The target was a RelE/ParE family toxin of a type II toxin-antitoxin system from Christensenella: MGYKVRLTESARKDLRGIGDYIYFDLKEPETSRDIVQGILDSAEALRETPARHEFIDNKVLAKMGVRKQYYKNYVVFYRIIETALEVQIFAILHMRVDAKAVLIKRLK

The starting binder was this antibody Fv: VH: QVQLVQSGAEVKKPGSSVKVSCKASGGNFRRFYISWVRQAPGQGLEWMGGIHPINGATNYAQKFQGRVTITADESTSTAYMELSSLRSEDTAVYYCARMLIDYGLLVGMDIWGQGTMVTVSS VL: DIQMTQSPSTLSASVGDRVTITCRASQSISFLLAWYQQKPGKAPKLLIYKADDLQSGVPSRFSGSGSGTEFTLTISSLQPDDFATYYCQQSNSRPFTFGGGTKVEIK

The site was mostly helical, running from target Arg12 to Asp41 through a loop carrying Lys27 and Glu28. The heavy chain met target Arg16, Tyr23, Phe24 and Pro29, the light chain reached Leu40, and both touched Glu30, Arg33 and Gln37. Numbering is sequential along each chain, with no antibody scheme applied.

All structures were computed, as was every gain or loss in binding; nothing was measured. Each round was compared with the parent, the best design up to that point.

## Round 1: heavy-chain L105Q

L105Q was predicted to weaken binding. Leu105, in CDR-H3, had packed against target Arg33, Val36 and Gln37. With glutamine the antibody was modelled in a different pose, where this residue lay against target Phe55 and Gly65. A polar amide was probably a poor substitute for leucine beside the valine.

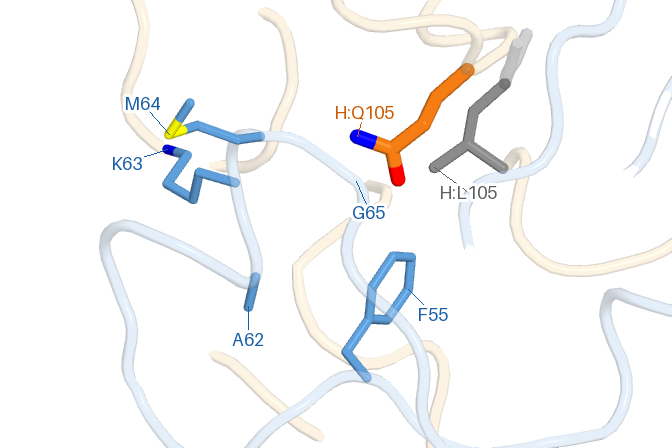
Heavy-chain L105Q near target Phe55 and Gly65, with the old binder laid onto the new pose (old side chain gray, new orange, target residues blue). Here and below, any dashes link polar atoms that lie close in one sampled model; the text follows the consensus of the predictions, so the two can differ.

## Round 2: heavy-chain I54L

The calculation strongly disfavored I54L. Ile54, in CDR-H2, had rested on target Phe24, Lys27 and Pro29, and the variant gave no reliable pose. Leucine is similarly hydrophobic and differs only in branching, so the contacts did not explain a loss this large.

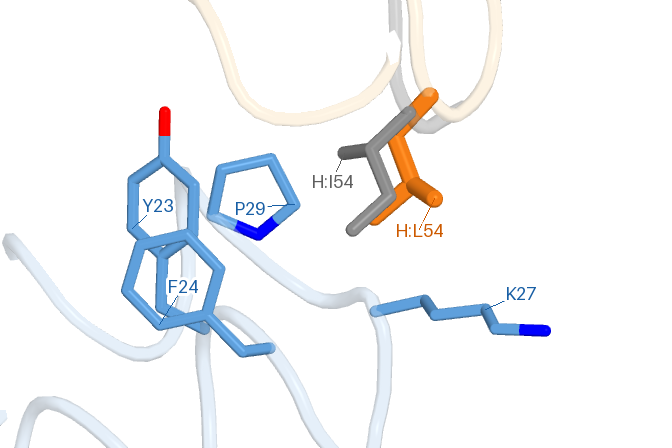
Heavy-chain I54L laid onto the parent's pose, with target Tyr23, Phe24, Lys27 and Pro29.

## Round 3: heavy-chain D102G

D102G was predicted to be very harmful. Asp102 had formed a salt bridge from CDR-H3 to target Arg16, and with glycine the complex could not be modelled confidently. Losing the charge pair was a likely cause, although glycine may also have loosened the loop.

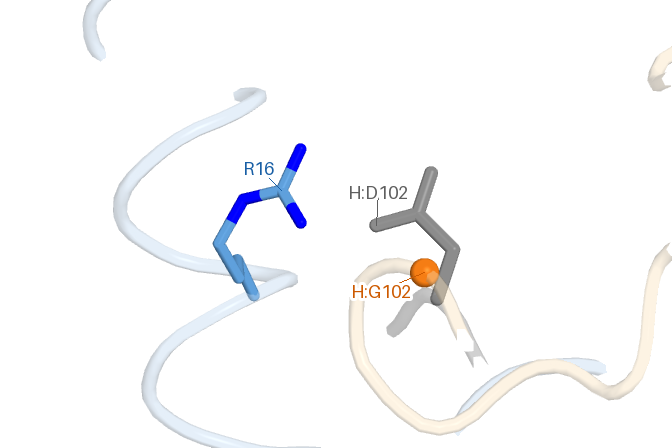
Heavy-chain D102G laid onto the parent's pose, with target Arg16.

## Round 4: heavy-chain I54Y

The I54Y variant was expected to be a much weaker binder. No dependable pose emerged to show what replaced the packing of Ile54 on target Phe24, Lys27 and Pro29. The ring may have been too bulky, but the smaller leucine had also fared badly on this parent, so size could not be the whole explanation.

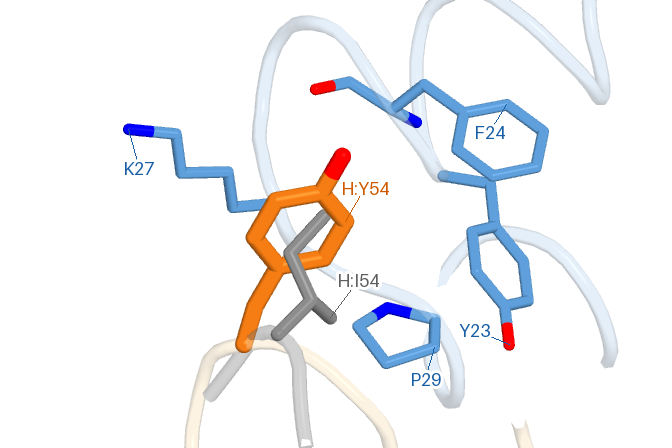
Heavy-chain I54Y laid onto the parent's pose, with target Tyr23, Phe24, Lys27 and Pro29.

## Round 5: light-chain R94Y

R94Y was predicted to strengthen binding. Arg94, in CDR-L3, had paired with target Glu30 but sat near the like charge of target Arg33. Tyrosine hydrogen-bonded to Glu30 and packed against both residues, while light-chain Phe96 gained contact with Arg33. On this parent, a neutral ring apparently satisfied the acid without repelling its basic neighbor. The variant became the parent.

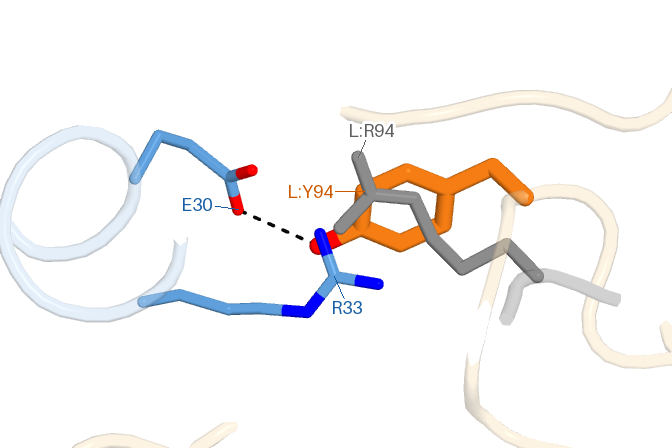
Light-chain R94Y with target Glu30 and Arg33.

## Round 6: heavy-chain Y103D

Y103D was disfavored by the calculation. Tyr103, in CDR-H3, had lain against target Leu15 and Arg16. Aspartate packed on target Arg12 and formed salt bridges to it and Arg16, but heavy-chain Asp102 lost its own bridge to Arg16. Heavy-chain His52 also stopped packing on target Tyr23, and light-chain Lys50 ended up near the positive Arg12. The adjacent acids may have competed for one arginine while giving up the ring's nonpolar surface.

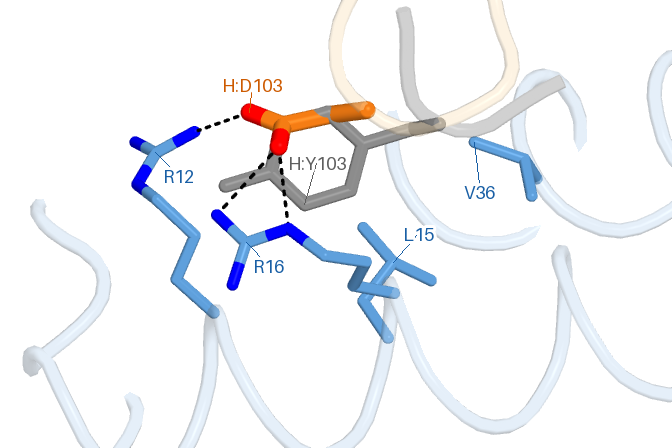
Heavy-chain Y103D with target Arg12, Leu15, Arg16 and Val36.

## Round 7: light-chain S91L

S91L was predicted to be harmful. Serine and leucine at this CDR-L3 position both only grazed target Arg33, so the contacts offered no explanation. The larger side chain may have crowded the antibody's own loops.

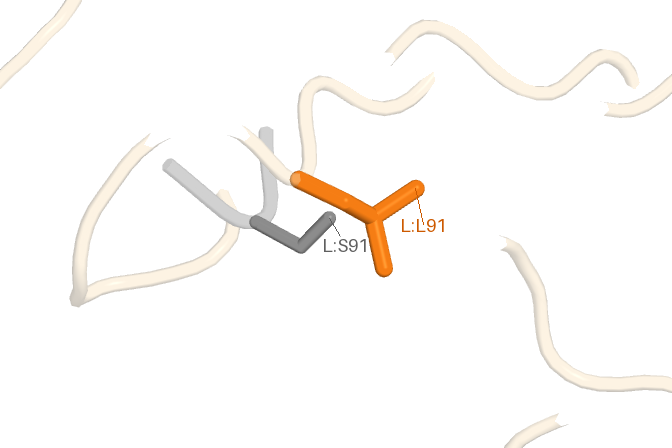
Light-chain S91L, with no target residue close enough to draw.

## Round 8: heavy-chain G104N

G104N was predicted to weaken binding sharply. Gly104, in CDR-H3, had only brushed target Tyr23, Ser32 and Arg33, yet asparagine left the pose uncertain. A glycine with so little contact can still matter, perhaps by letting a loop lie close to a helix or bend tightly.

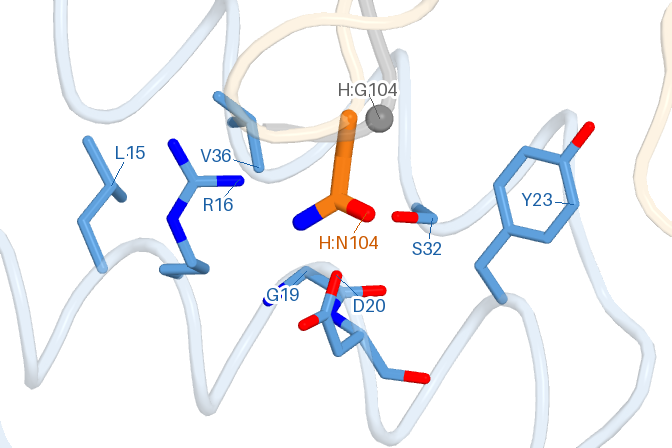
Heavy-chain G104N laid onto the parent's pose, with target Gly19, Tyr23, Ser32 and nearby residues.

## Round 9: heavy-chain H52I

The calculation came out heavily against H52I. His52, in CDR-H2, had hydrogen-bonded to target Tyr23 and Glu30 and packed on both, as well as on Pro29. Isoleucine gave no convincing complex, plausibly because it offers neither a flat ring nor side-chain hydrogen bonds.

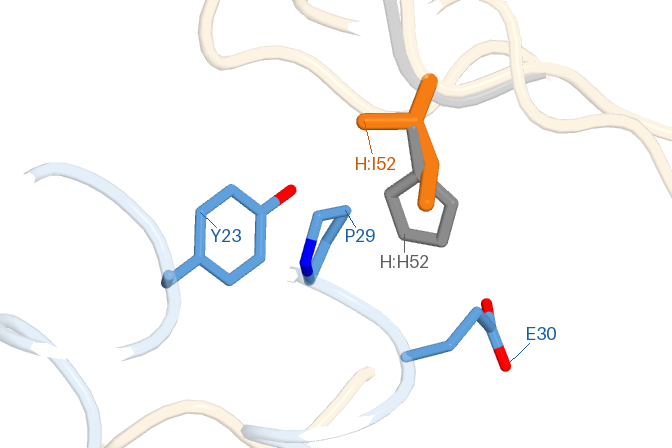
Heavy-chain H52I laid onto the parent's pose, with target Tyr23, Pro29 and Glu30.

## Round 10: light-chain L32Q

The L32Q variant was expected to be a weaker binder. Leu32, in CDR-L1, had packed on target Gln37. Glutamine hydrogen-bonded to that residue instead, but light-chain Asn92 lost its hydrogen bond to it. The change seemingly traded one polar contact for another at the cost of leucine's packing.

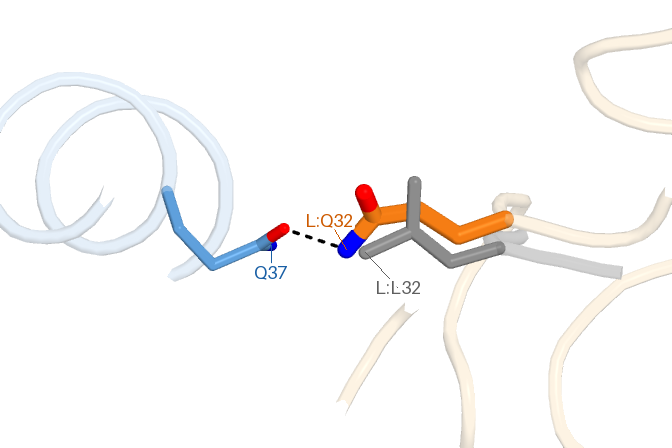
Light-chain L32Q with target Gln37.

## Round 11: heavy-chain I54L

On the parent carrying light-chain Tyr94, I54L was predicted to be harmless. Leucine packed on target Tyr23 and Lys27, where isoleucine had covered Phe24, Lys27 and Pro29. The improved parent may have held its pose well enough to absorb the shift, so the loss in round 2 was no general rule against leucine. With nothing gained, Ile54 stayed.

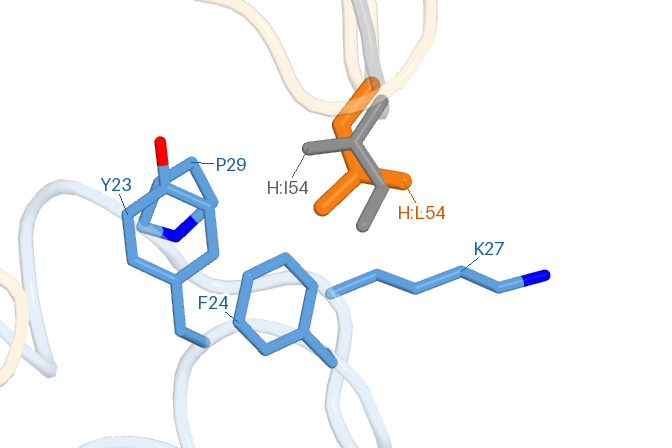
Heavy-chain I54L with target Tyr23, Phe24, Lys27 and Pro29.

## Round 12: heavy-chain G104D

G104D was strongly disfavored by the calculation. Glycine's light contact with target Tyr23, Ser32 and Arg33 gave way to a complex that could not be placed reliably. An acid might have paired with Arg33, but it fared like the neutral asparagine, suggesting a problem of space or backbone shape.

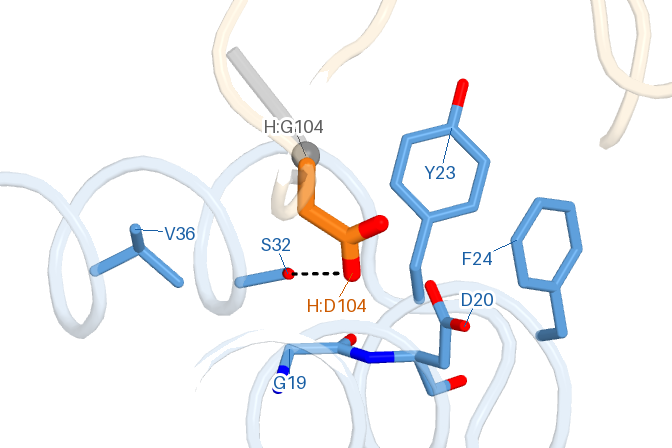
Heavy-chain G104D with target Gly19, Asp20, Tyr23, Ser32 and nearby residues.

## Round 13: heavy-chain G104L

A much weaker binder was expected from G104L. Again no trustworthy pose remained once the glycine beside target Tyr23, Ser32 and Arg33 was replaced. Polar, acidic and hydrophobic residues had now behaved alike, pointing to a need for glycine's small size or flexibility.

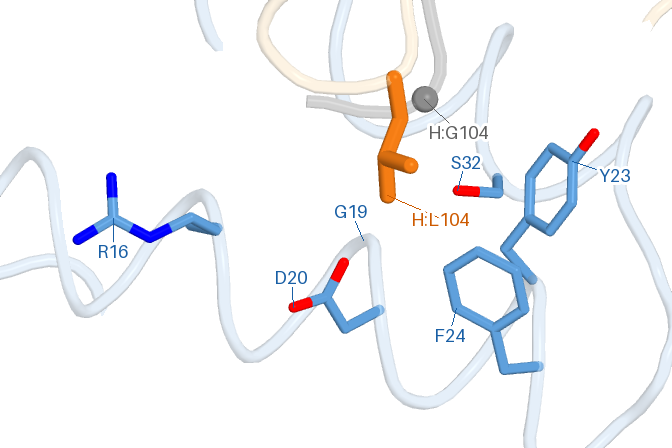
Heavy-chain G104L with target Arg16, Gly19, Tyr23, Ser32 and nearby residues.

## Round 14: light-chain N92K

N92K was predicted to strengthen binding greatly. Asn92, in CDR-L3, had hydrogen-bonded to target Gln37 and, through the backbone, to Arg33. Lysine made backbone hydrogen bonds with both, packed along Gln37 and reached target Asp41 to form a salt bridge. Its length and charge probably drove the gain by recruiting an unused acid.

Elsewhere, heavy-chain Tyr103 gained a hydrogen bond to target Arg16, light-chain Lys50 came near that same positive charge, and light-chain Phe96 lost its packing on target Arg33. This variant became the parent.

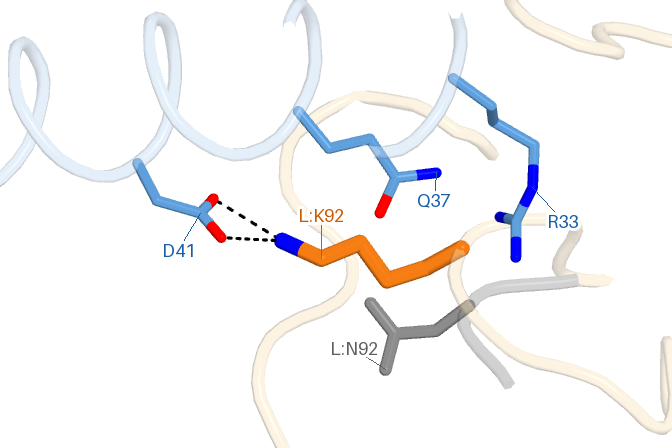
Light-chain N92K with target Arg33, Gln37 and Asp41.

## Round 15: heavy-chain F32M

F32M left predicted binding about the same. Phenylalanine and methionine at this CDR-H1 position each made only glancing contact with target Tyr23, so there was probably little to gain or lose. The parent was kept.

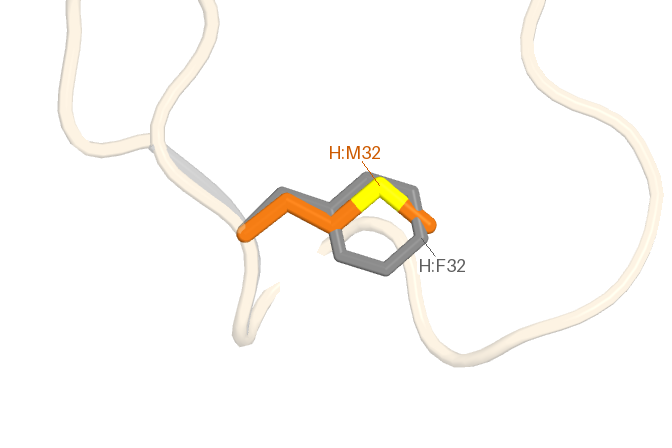
Heavy-chain F32M, with no target residue close enough to draw.

## Round 16: light-chain L32G

L32G was predicted to be very harmful. Leu32 only skimmed target Gln37 in this parent, and glycine made no lasting contact. However, light-chain Phe31 came off target Leu40, and light-chain Lys92 lost its backbone hydrogen bond to Gln37. Light-chain Lys50 moved away from target Arg16, but any relief of repulsion did not compensate. Together with L32Q, this suggested that the leucine supported its neighbors' contacts.

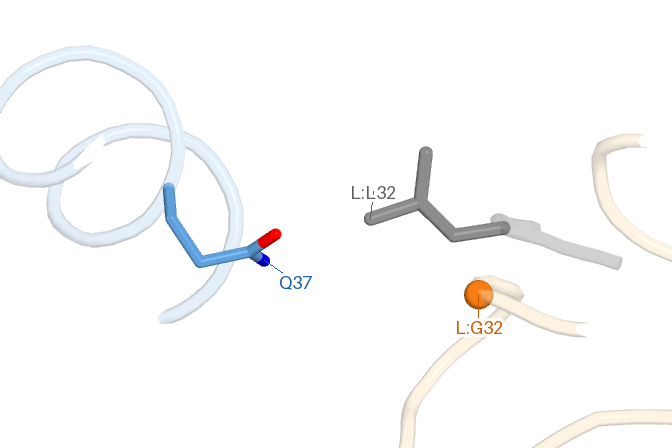
Light-chain L32G with target Gln37.

## Round 17: light-chain Y94R

The reversion Y94R was predicted to be harmless. Tyrosine's hydrogen bond to target Glu30 and packing on Glu30 and Arg33 gave way to the original salt bridge and nearby like charge. Tyrosine's earlier advantage thus seemed to depend on context, perhaps mattering less once light-chain Lys92 secured the loop. Tyr94 was retained.

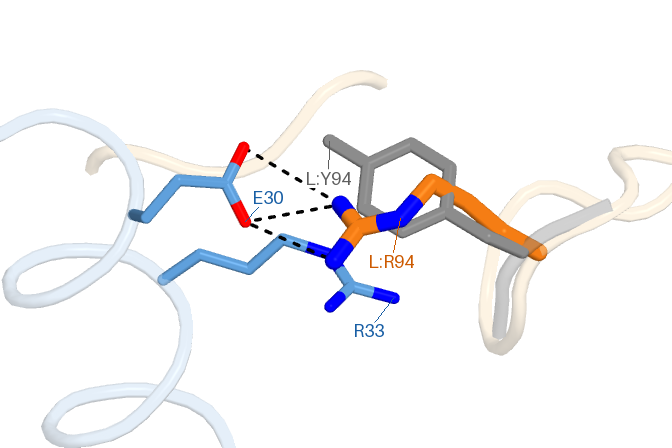
Light-chain Y94R with target Glu30 and Arg33.

## Round 18: light-chain F31L

The calculation disfavored F31L. Phe31, in CDR-L1, had packed on target Leu40, whereas leucine held no consistent contact, probably for lack of reach. Heavy-chain Tyr103 also lost its hydrogen bond to target Arg16, while light-chain Lys50 drew away from that arginine.

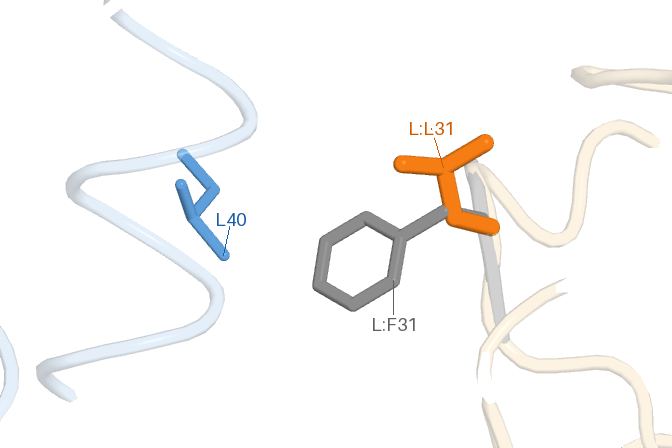
Light-chain F31L with target Leu40.

## The resulting design

The best design carried light-chain N92K/R94Y and the original heavy chain. It had a confidently modelled interface and was expected to be a much stronger binder than the start.

Its sequence was: VH: QVQLVQSGAEVKKPGSSVKVSCKASGGNFRRFYISWVRQAPGQGLEWMGGIHPINGATNYAQKFQGRVTITADESTSTAYMELSSLRSEDTAVYYCARMLIDYGLLVGMDIWGQGTMVTVSS VL: DIQMTQSPSTLSASVGDRVTITCRASQSISFLLAWYQQKPGKAPKLLIYKADDLQSGVPSRFSGSGSGTEFTLTISSLQPDDFATYYCQQSKSYPFTFGGGTKVEIK

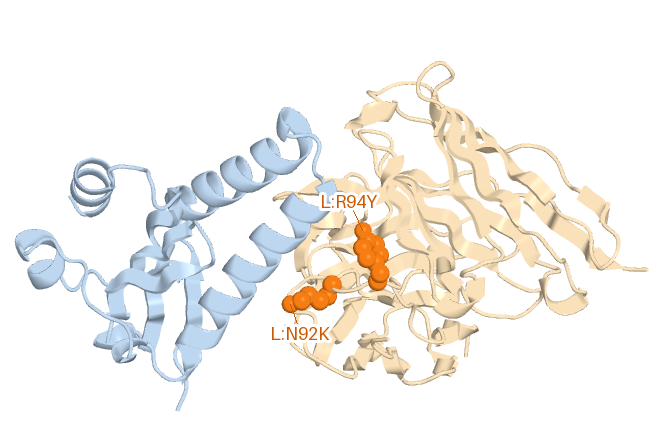
The whole final complex, target pale blue and binder pale orange, with side chains that differ from the start as orange spheres.

## What the target wants from a binder

In the heavy chain, the predictions favored an acid at 102 for target Arg16, an aromatic ring at 103 over Leu15 and Arg16, glycine at 104, and a hydrophobic leucine at 105 beside Val36. They also favored His52 for hydrogen bonding to target Tyr23 and Glu30, and an aliphatic residue at 54, with isoleucine the safer choice.

In the light chain, the largest predicted gain came from a long, positive side chain at 92 reaching target Asp41. Phe31 was preferred against target Leu40, with Leu32 as its likely support. Position 94 accepted tyrosine or arginine as a partner for target Glu30 once Lys92 was present.

The calculations argued against adding a side chain at heavy-chain 104, enlarging light-chain Ser91, or shrinking light-chain Phe31 or Leu32. They also disfavored exchanging packed nonpolar or aromatic residues for polar ones, even where new hydrogen bonds or salt bridges formed.